Student: The target is ribonuclease E inhibitor RraB from Duganella: MFSNMRKNAPWKVDGPLLWGYFFDGQDRKKLEQLAAELNGKGYGTVGINAQQDKLVLHVEKVETHTPASLDDRDQEFYAVAERYGVFYDGMDVGPAVAPAK

The starting nanobody, numbered sequentially along its chain, is: QVQLAESGGGLVQPGGSLRLSCSASGGISYIRIMGWYRQAPGKQRELVASIINSLSGATNYADSVKGRFTISRDNVEKRVYLEMNNLKPEDTAVYYCNAWRRFDDYWGQGTQVTVSS

Tutor: All structures, and all judgments of whether binding rises, falls or holds, are computed rather than measured.

Student: What does p.Ser29Thr/p.Leu55Glu do in the binder's CDR1 and CDR2?

Tutor: It is computed to be unfavorable, so the starting design remains the baseline. Leu55 lies against target Val46 and Glu60. A glutamate might repel Glu60, but the variant cannot be placed reliably, and neither replacement is isolated.

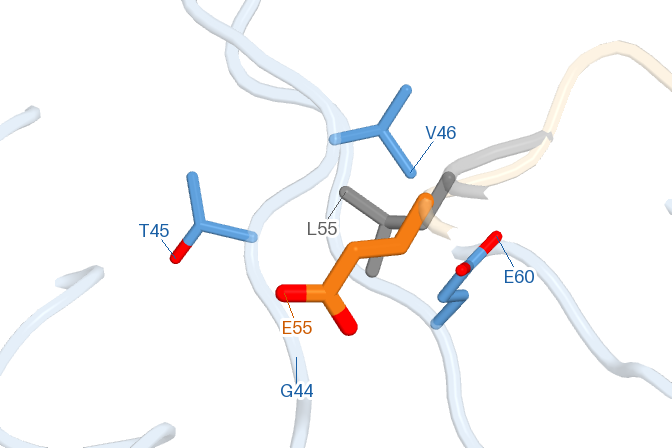
The p.Leu55Glu site, with the old side chain gray, the new one orange, and target residues, including Val46 and Glu60, blue. Dashes in these pictures mark polar contacts in a single prediction; the description keeps to bonds found in a majority of the models.

Student: And p.Phe103Leu/p.Asp105Asn, in CDR3?

Tutor: This variant is expected to be a weaker binder. Phe103 nestles among target Met5, Trp19, Met91 and Val93, while Asp105 hydrogen-bonds to target Asn4. Leucine may underfill that hydrophobic patch, though the variant's binding geometry is uncertain.

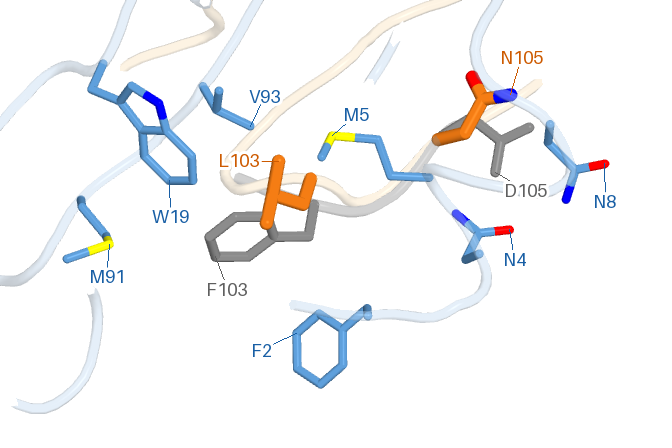
The p.Phe103Leu/p.Asp105Asn variant laid onto the earlier pose, beside target Asn4, Met5 and Trp19.

Student: What about p.Arg32Phe/p.Ser54Gly, in CDR1 and CDR2?

Tutor: The pair is predicted to be advantageous and becomes the baseline. Arg32's salt bridges to target Glu60 and Asp92 disappear, but the ring keeps target Leu18 and Asp92 as neighbors and adds Gly20, Phe22, His58, Val93 and Gly94. Position 54 stays peripheral. Nonpolar packing may suit this surface better than charge, although glycine could contribute.

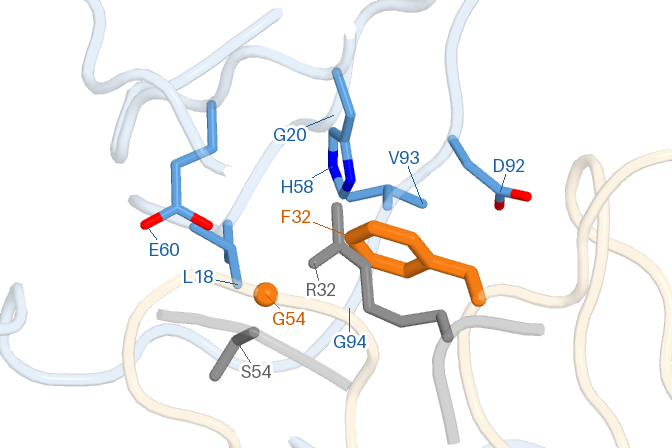
The p.Arg32Phe/p.Ser54Gly sites with target Leu18, His58, Glu60 and Asp92.

Student: How does p.Asp104Gln fare in CDR3?

Tutor: It is computed to be favorable and is kept. Either residue only grazes target Asn4. Elsewhere, binder Trp100 gains hydrogen bonds to target Asp92 and Val93, and binder Ser29 to target Gln51, while binder Asp105 loses its bond to Asn4. Removing negative charge may help against an acidic site.

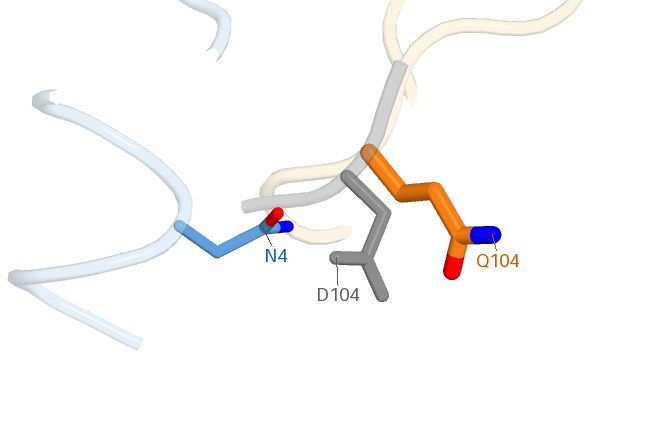
The p.Asp104Gln replacement beside target Asn4.

Student: And p.Arg102Tyr, in the same loop?

Tutor: By the model, it is far less likely to bind. Arg102 forms a salt bridge with target Asp89 and hydrogen-bonds to its backbone. Tyrosine gives these up, and its new contact with target Met1 apparently cannot compensate.

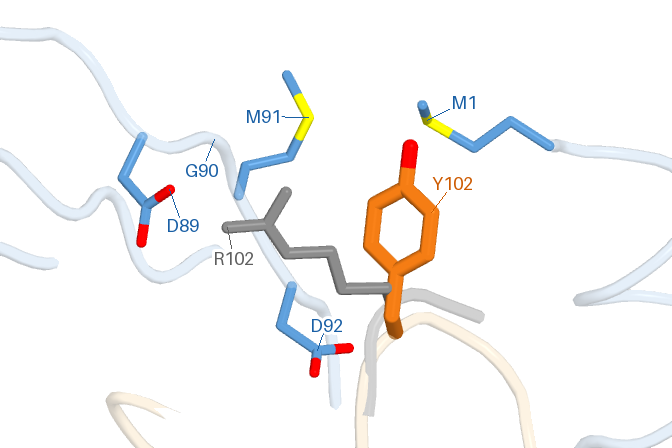
The p.Arg102Tyr replacement with target Met1, Asp89 and Asp92.

Student: What about p.Arg102Phe?

Tutor: It is predicted to be severely damaging, so arginine stays. The main-chain hydrogen bond to target Asp92 survives, but the links to Asp89 vanish again. A neutral ring seems poorly suited to this acidic stretch.

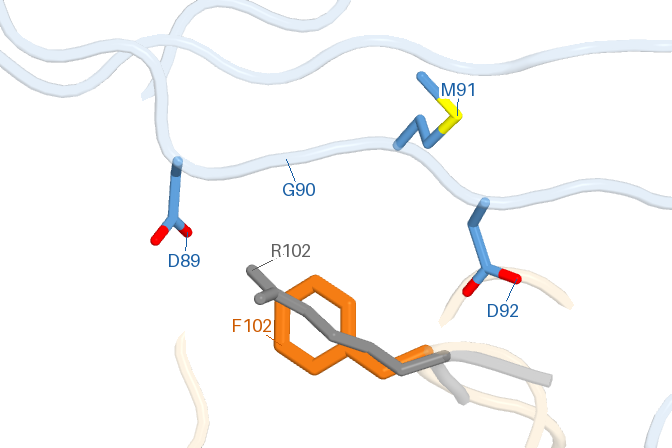
The p.Arg102Phe replacement alongside target Asp89 through Asp92.

Student: What happens with p.Tyr30Thr/p.Leu55Ile, in CDR1 and CDR2?

Tutor: This is expected to be a stronger binder, and both replacements carry forward. Thr30 gives up tyrosine's packing against target Phe22 and hydrogen bond to Asp92, while binder Arg102 gains contact with Phe22 and a salt bridge to Asp92. Ile55 preserves leucine's contacts with target Gly44, Thr45, Val46 and Glu60. The smaller residue 30 may make room for arginine, but the credit cannot be divided.

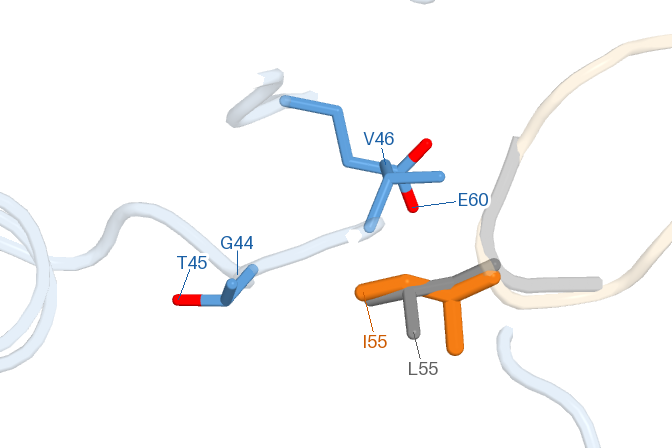
The p.Leu55Ile replacement with target Gly44, Thr45, Val46 and Glu60.

Student: And p.Phe32Ile?

Tutor: It is computed to be favorable and joins the baseline. Isoleucine lets go of target Leu18, Gly20 and His58, settling against Phe22, Asp92, Val93 and Gly94. Binder Thr30, Ile33 and Ile52 gain packing on target Phe22, Pro95 and Val97, respectively. A compact side chain may seat the loops better, even though binder Arg102 loses its salt bridge to target Asp89.

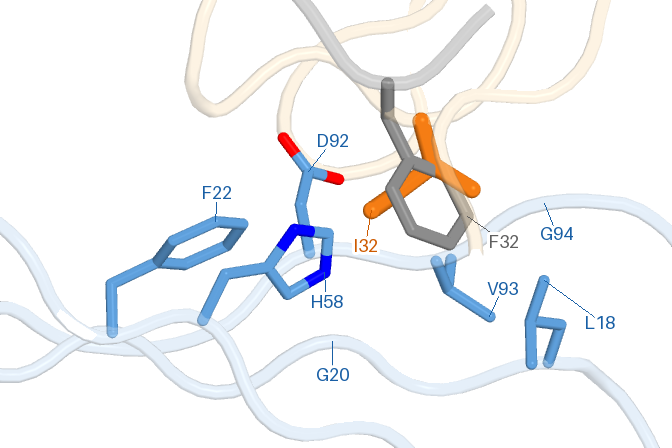
The p.Phe32Ile replacement among target Leu18, Phe22, Val93 and Gly94.

Student: How about p.Thr30Ile/p.Thr59Tyr, in CDR1 and CDR2?

Tutor: A much weaker binder is expected. Ile30 adds contact with target His58, and position 59 still only skims target Ala98. However, binder Arg101 loses its salt bridge to target Asp92, and binder Ile32 leaves target Gly94. Added bulk at either position might shift the loops.

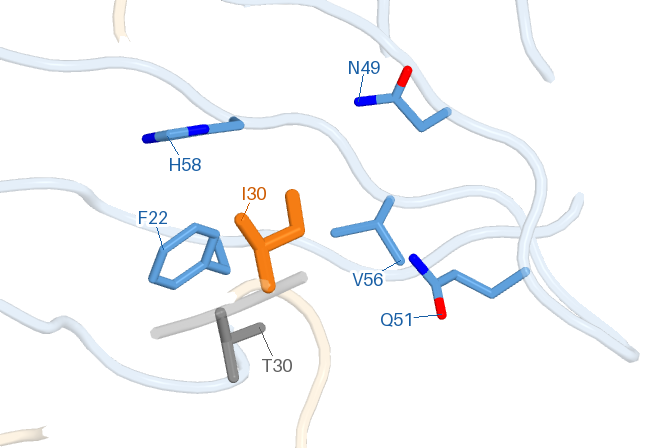
The p.Thr30Ile replacement near target Phe22, Gln51 and His58.

Student: What of p.Asn53Leu/p.Phe103Ile, in CDR2 and CDR3?

Tutor: It is computed to be strongly unfavorable. Phe103 reaches target Met1, Phe2, Met5, Trp19 and Val93, whereas isoleucine manages only Asn4 and Met5. Position 53 is marginal either way, so losing the ring is the likelier cause, though it is not isolated.

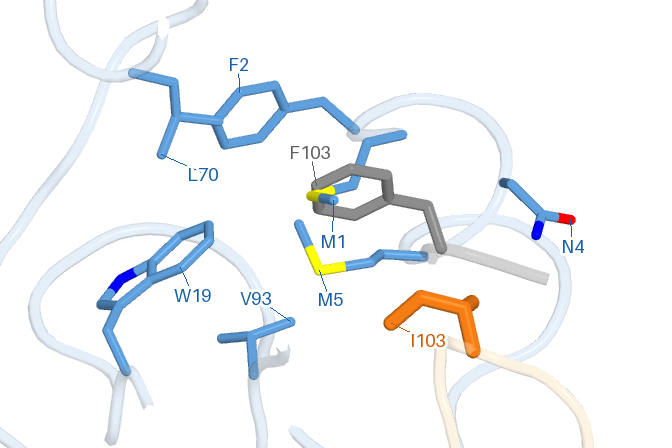
The p.Phe103Ile replacement with target Phe2, Met5, Trp19 and Val93.

Student: And p.Ser29Asp?

Tutor: It is predicted to be tolerated, with little change, and the baseline keeps serine. Aspartate turns a glancing contact with target Gln51 into a hydrogen bond. At the interface's edge, that may merely replace a bond to water.

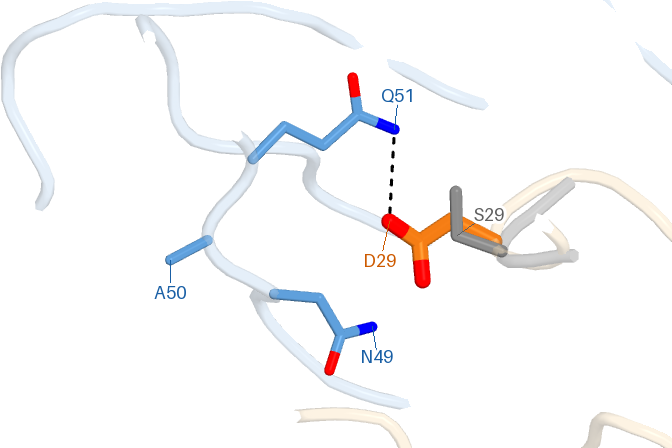
The p.Ser29Asp replacement beside target Asn49, Ala50 and Gln51.

Student: What does p.Thr30Ser/p.Ser50Gly do?

Tutor: The model makes this variant less likely to bind. Ser30 still meets target Phe22, but position 50 in CDR2 loses its faint contact with target Pro99, and binder Ile52 leaves target Val97. Glycine may loosen CDR2, though either replacement could be responsible.

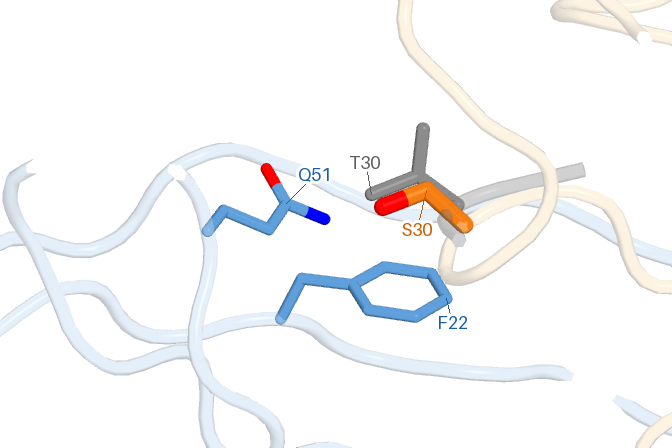
The p.Thr30Ser replacement with target Phe22 and Gln51.

Student: And p.Ser29Ile/p.Ile32Met?

Tutor: The pair is predicted to be very damaging. Ile29 hardly reaches the target, and Met32 trades target Phe22 and Gly94 for Leu18. Binder Arg101 loses its salt bridge to target Asp92, and Arg102 its hydrogen bond to target Met91, suggesting that changes in CDR1 unsettle CDR3.

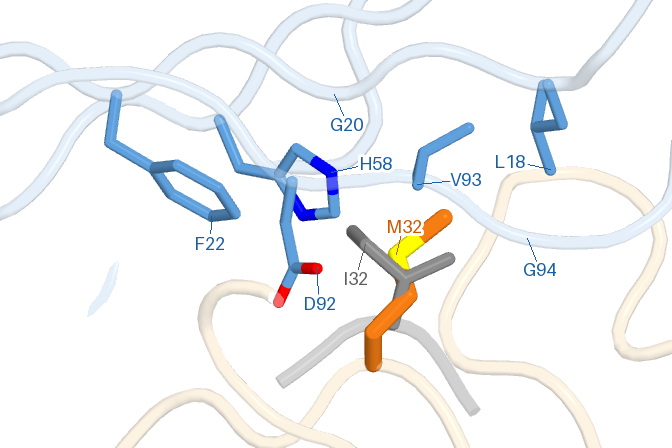
The p.Ile32Met replacement among target Leu18, Phe22, Asp92 and Gly94.

Student: How does p.Ile52Thr fare in CDR2?

Tutor: It is expected to be a far weaker binder. Ile52 rests on target Pro95, Val97 and Ala98, while threonine merely brushes Pro95. A smaller, polar side chain probably covers this nonpolar loop poorly. Binder Arg101 also loses its salt bridge.

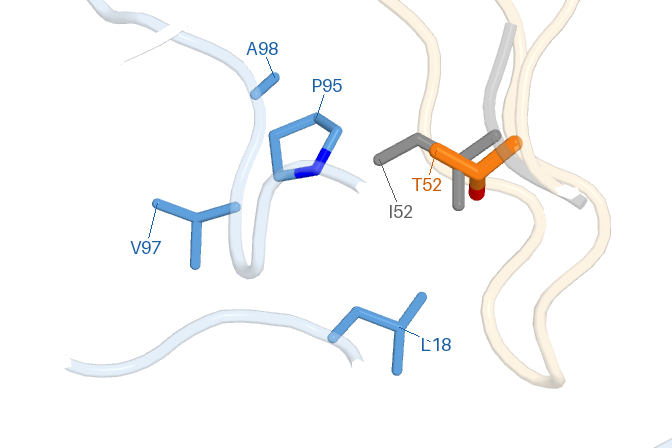
The p.Ile52Thr replacement against target Pro95, Val97 and Ala98.

Student: What about p.Thr30Val/p.Gly54Thr?

Tutor: It is computed to be highly unfavorable. Val30 retains contact with target Phe22 and Thr54 reaches target Leu18, yet binder Ile32 and Phe103 lose target Gly94 and Phe2, respectively. These contacts do not readily explain so large a drop.

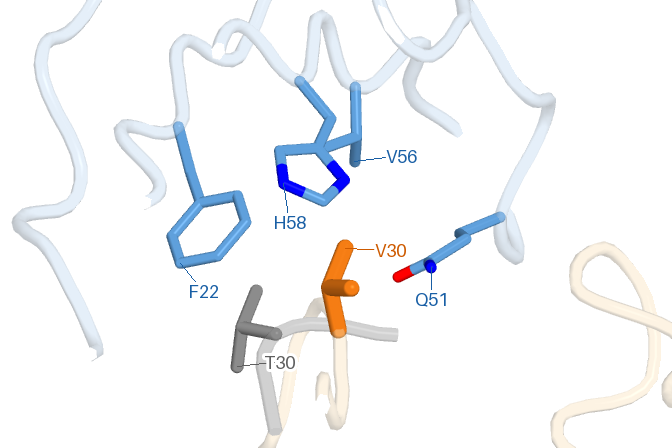
The p.Thr30Val replacement near target Phe22, Val56 and His58.

Student: And p.Ile32Met alone?

Tutor: It is predicted to be damaging, so isoleucine stays. Methionine again exchanges target Phe22 for Leu18, and binder Ile52 and Asn60 lose packing along target Val97 to Pro99. Shape seems to matter here as well as hydrophobicity.

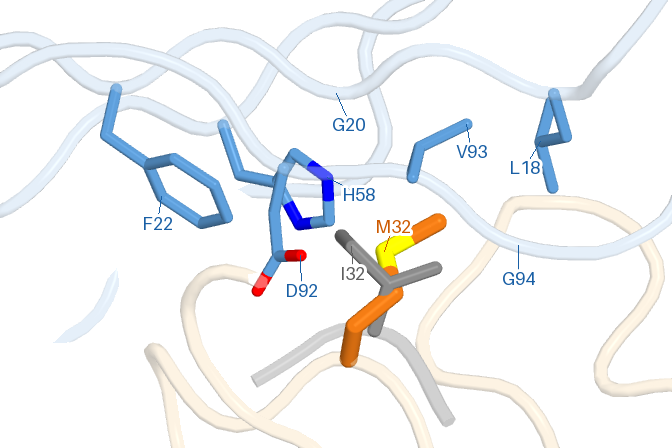
The p.Ile32Met replacement with target Leu18, Phe22 and Val93.

Student: What happens with p.Arg102Lys?

Tutor: By the model, it is about equally likely to bind, and arginine is retained. Lysine preserves the hydrogen bonds with target Met91 and Asp92, suggesting that either flexible, positive side chain serves.

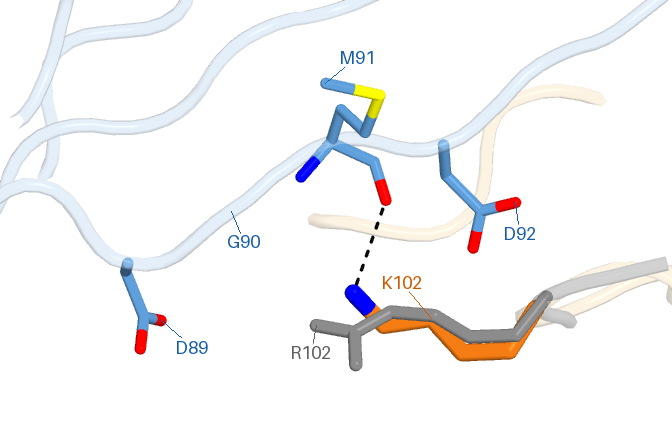
The p.Arg102Lys replacement beside target Asp89, Met91 and Asp92.

Student: Which design comes out best?

Tutor: The one carrying p.Tyr30Thr/p.Arg32Ile/p.Ser54Gly/p.Leu55Ile/p.Asp104Gln. It has a confidently modelled interface and is expected to be a much stronger binder than the starting nanobody.

Its sequence is: QVQLAESGGGLVQPGGSLRLSCSASGGISTIIIMGWYRQAPGKQRELVASIINGISGATNYADSVKGRFTISRDNVEKRVYLEMNNLKPEDTAVYYCNAWRRFQDYWGQGTQVTVSS

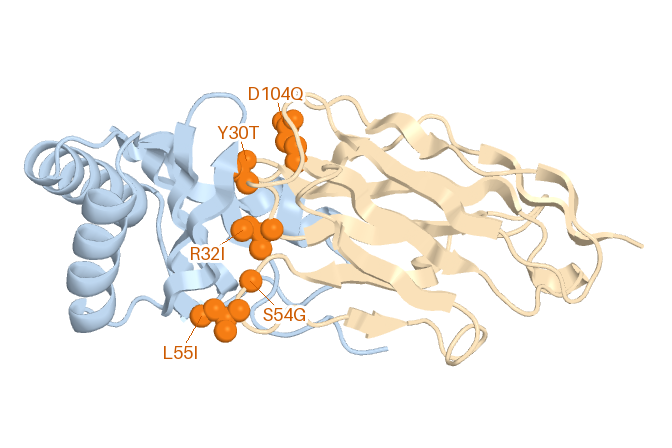
The whole final complex, with the target pale blue, the binder pale orange, and side chains differing from the start as orange spheres.

Student: So what does this target want from a binder?

Tutor: The predictions favor well-fitted hydrophobic side chains. Compact Ile32 sits by target Phe22 and Val93, Ile52 on the target's Pro95 to Ala98 loop, and Ile55 by target Val46. The aromatic Trp100 and Phe103 cover the region around target Met5, while framework Asn60 hydrogen-bonds to the backbone of target Pro99.

They also favor positive charge in CDR3 near target Asp92, with Arg101, arginine or lysine at 102, and neutral glutamine over aspartate at 104. Small residues at binder positions 30 and 54 look useful, though that evidence comes only from paired replacements.

They disfavor aromatic rings at 102, threonine at 52 and methionine at 32. Less certainly, they also argue against placing an acid at 55 or giving up the ring at 103.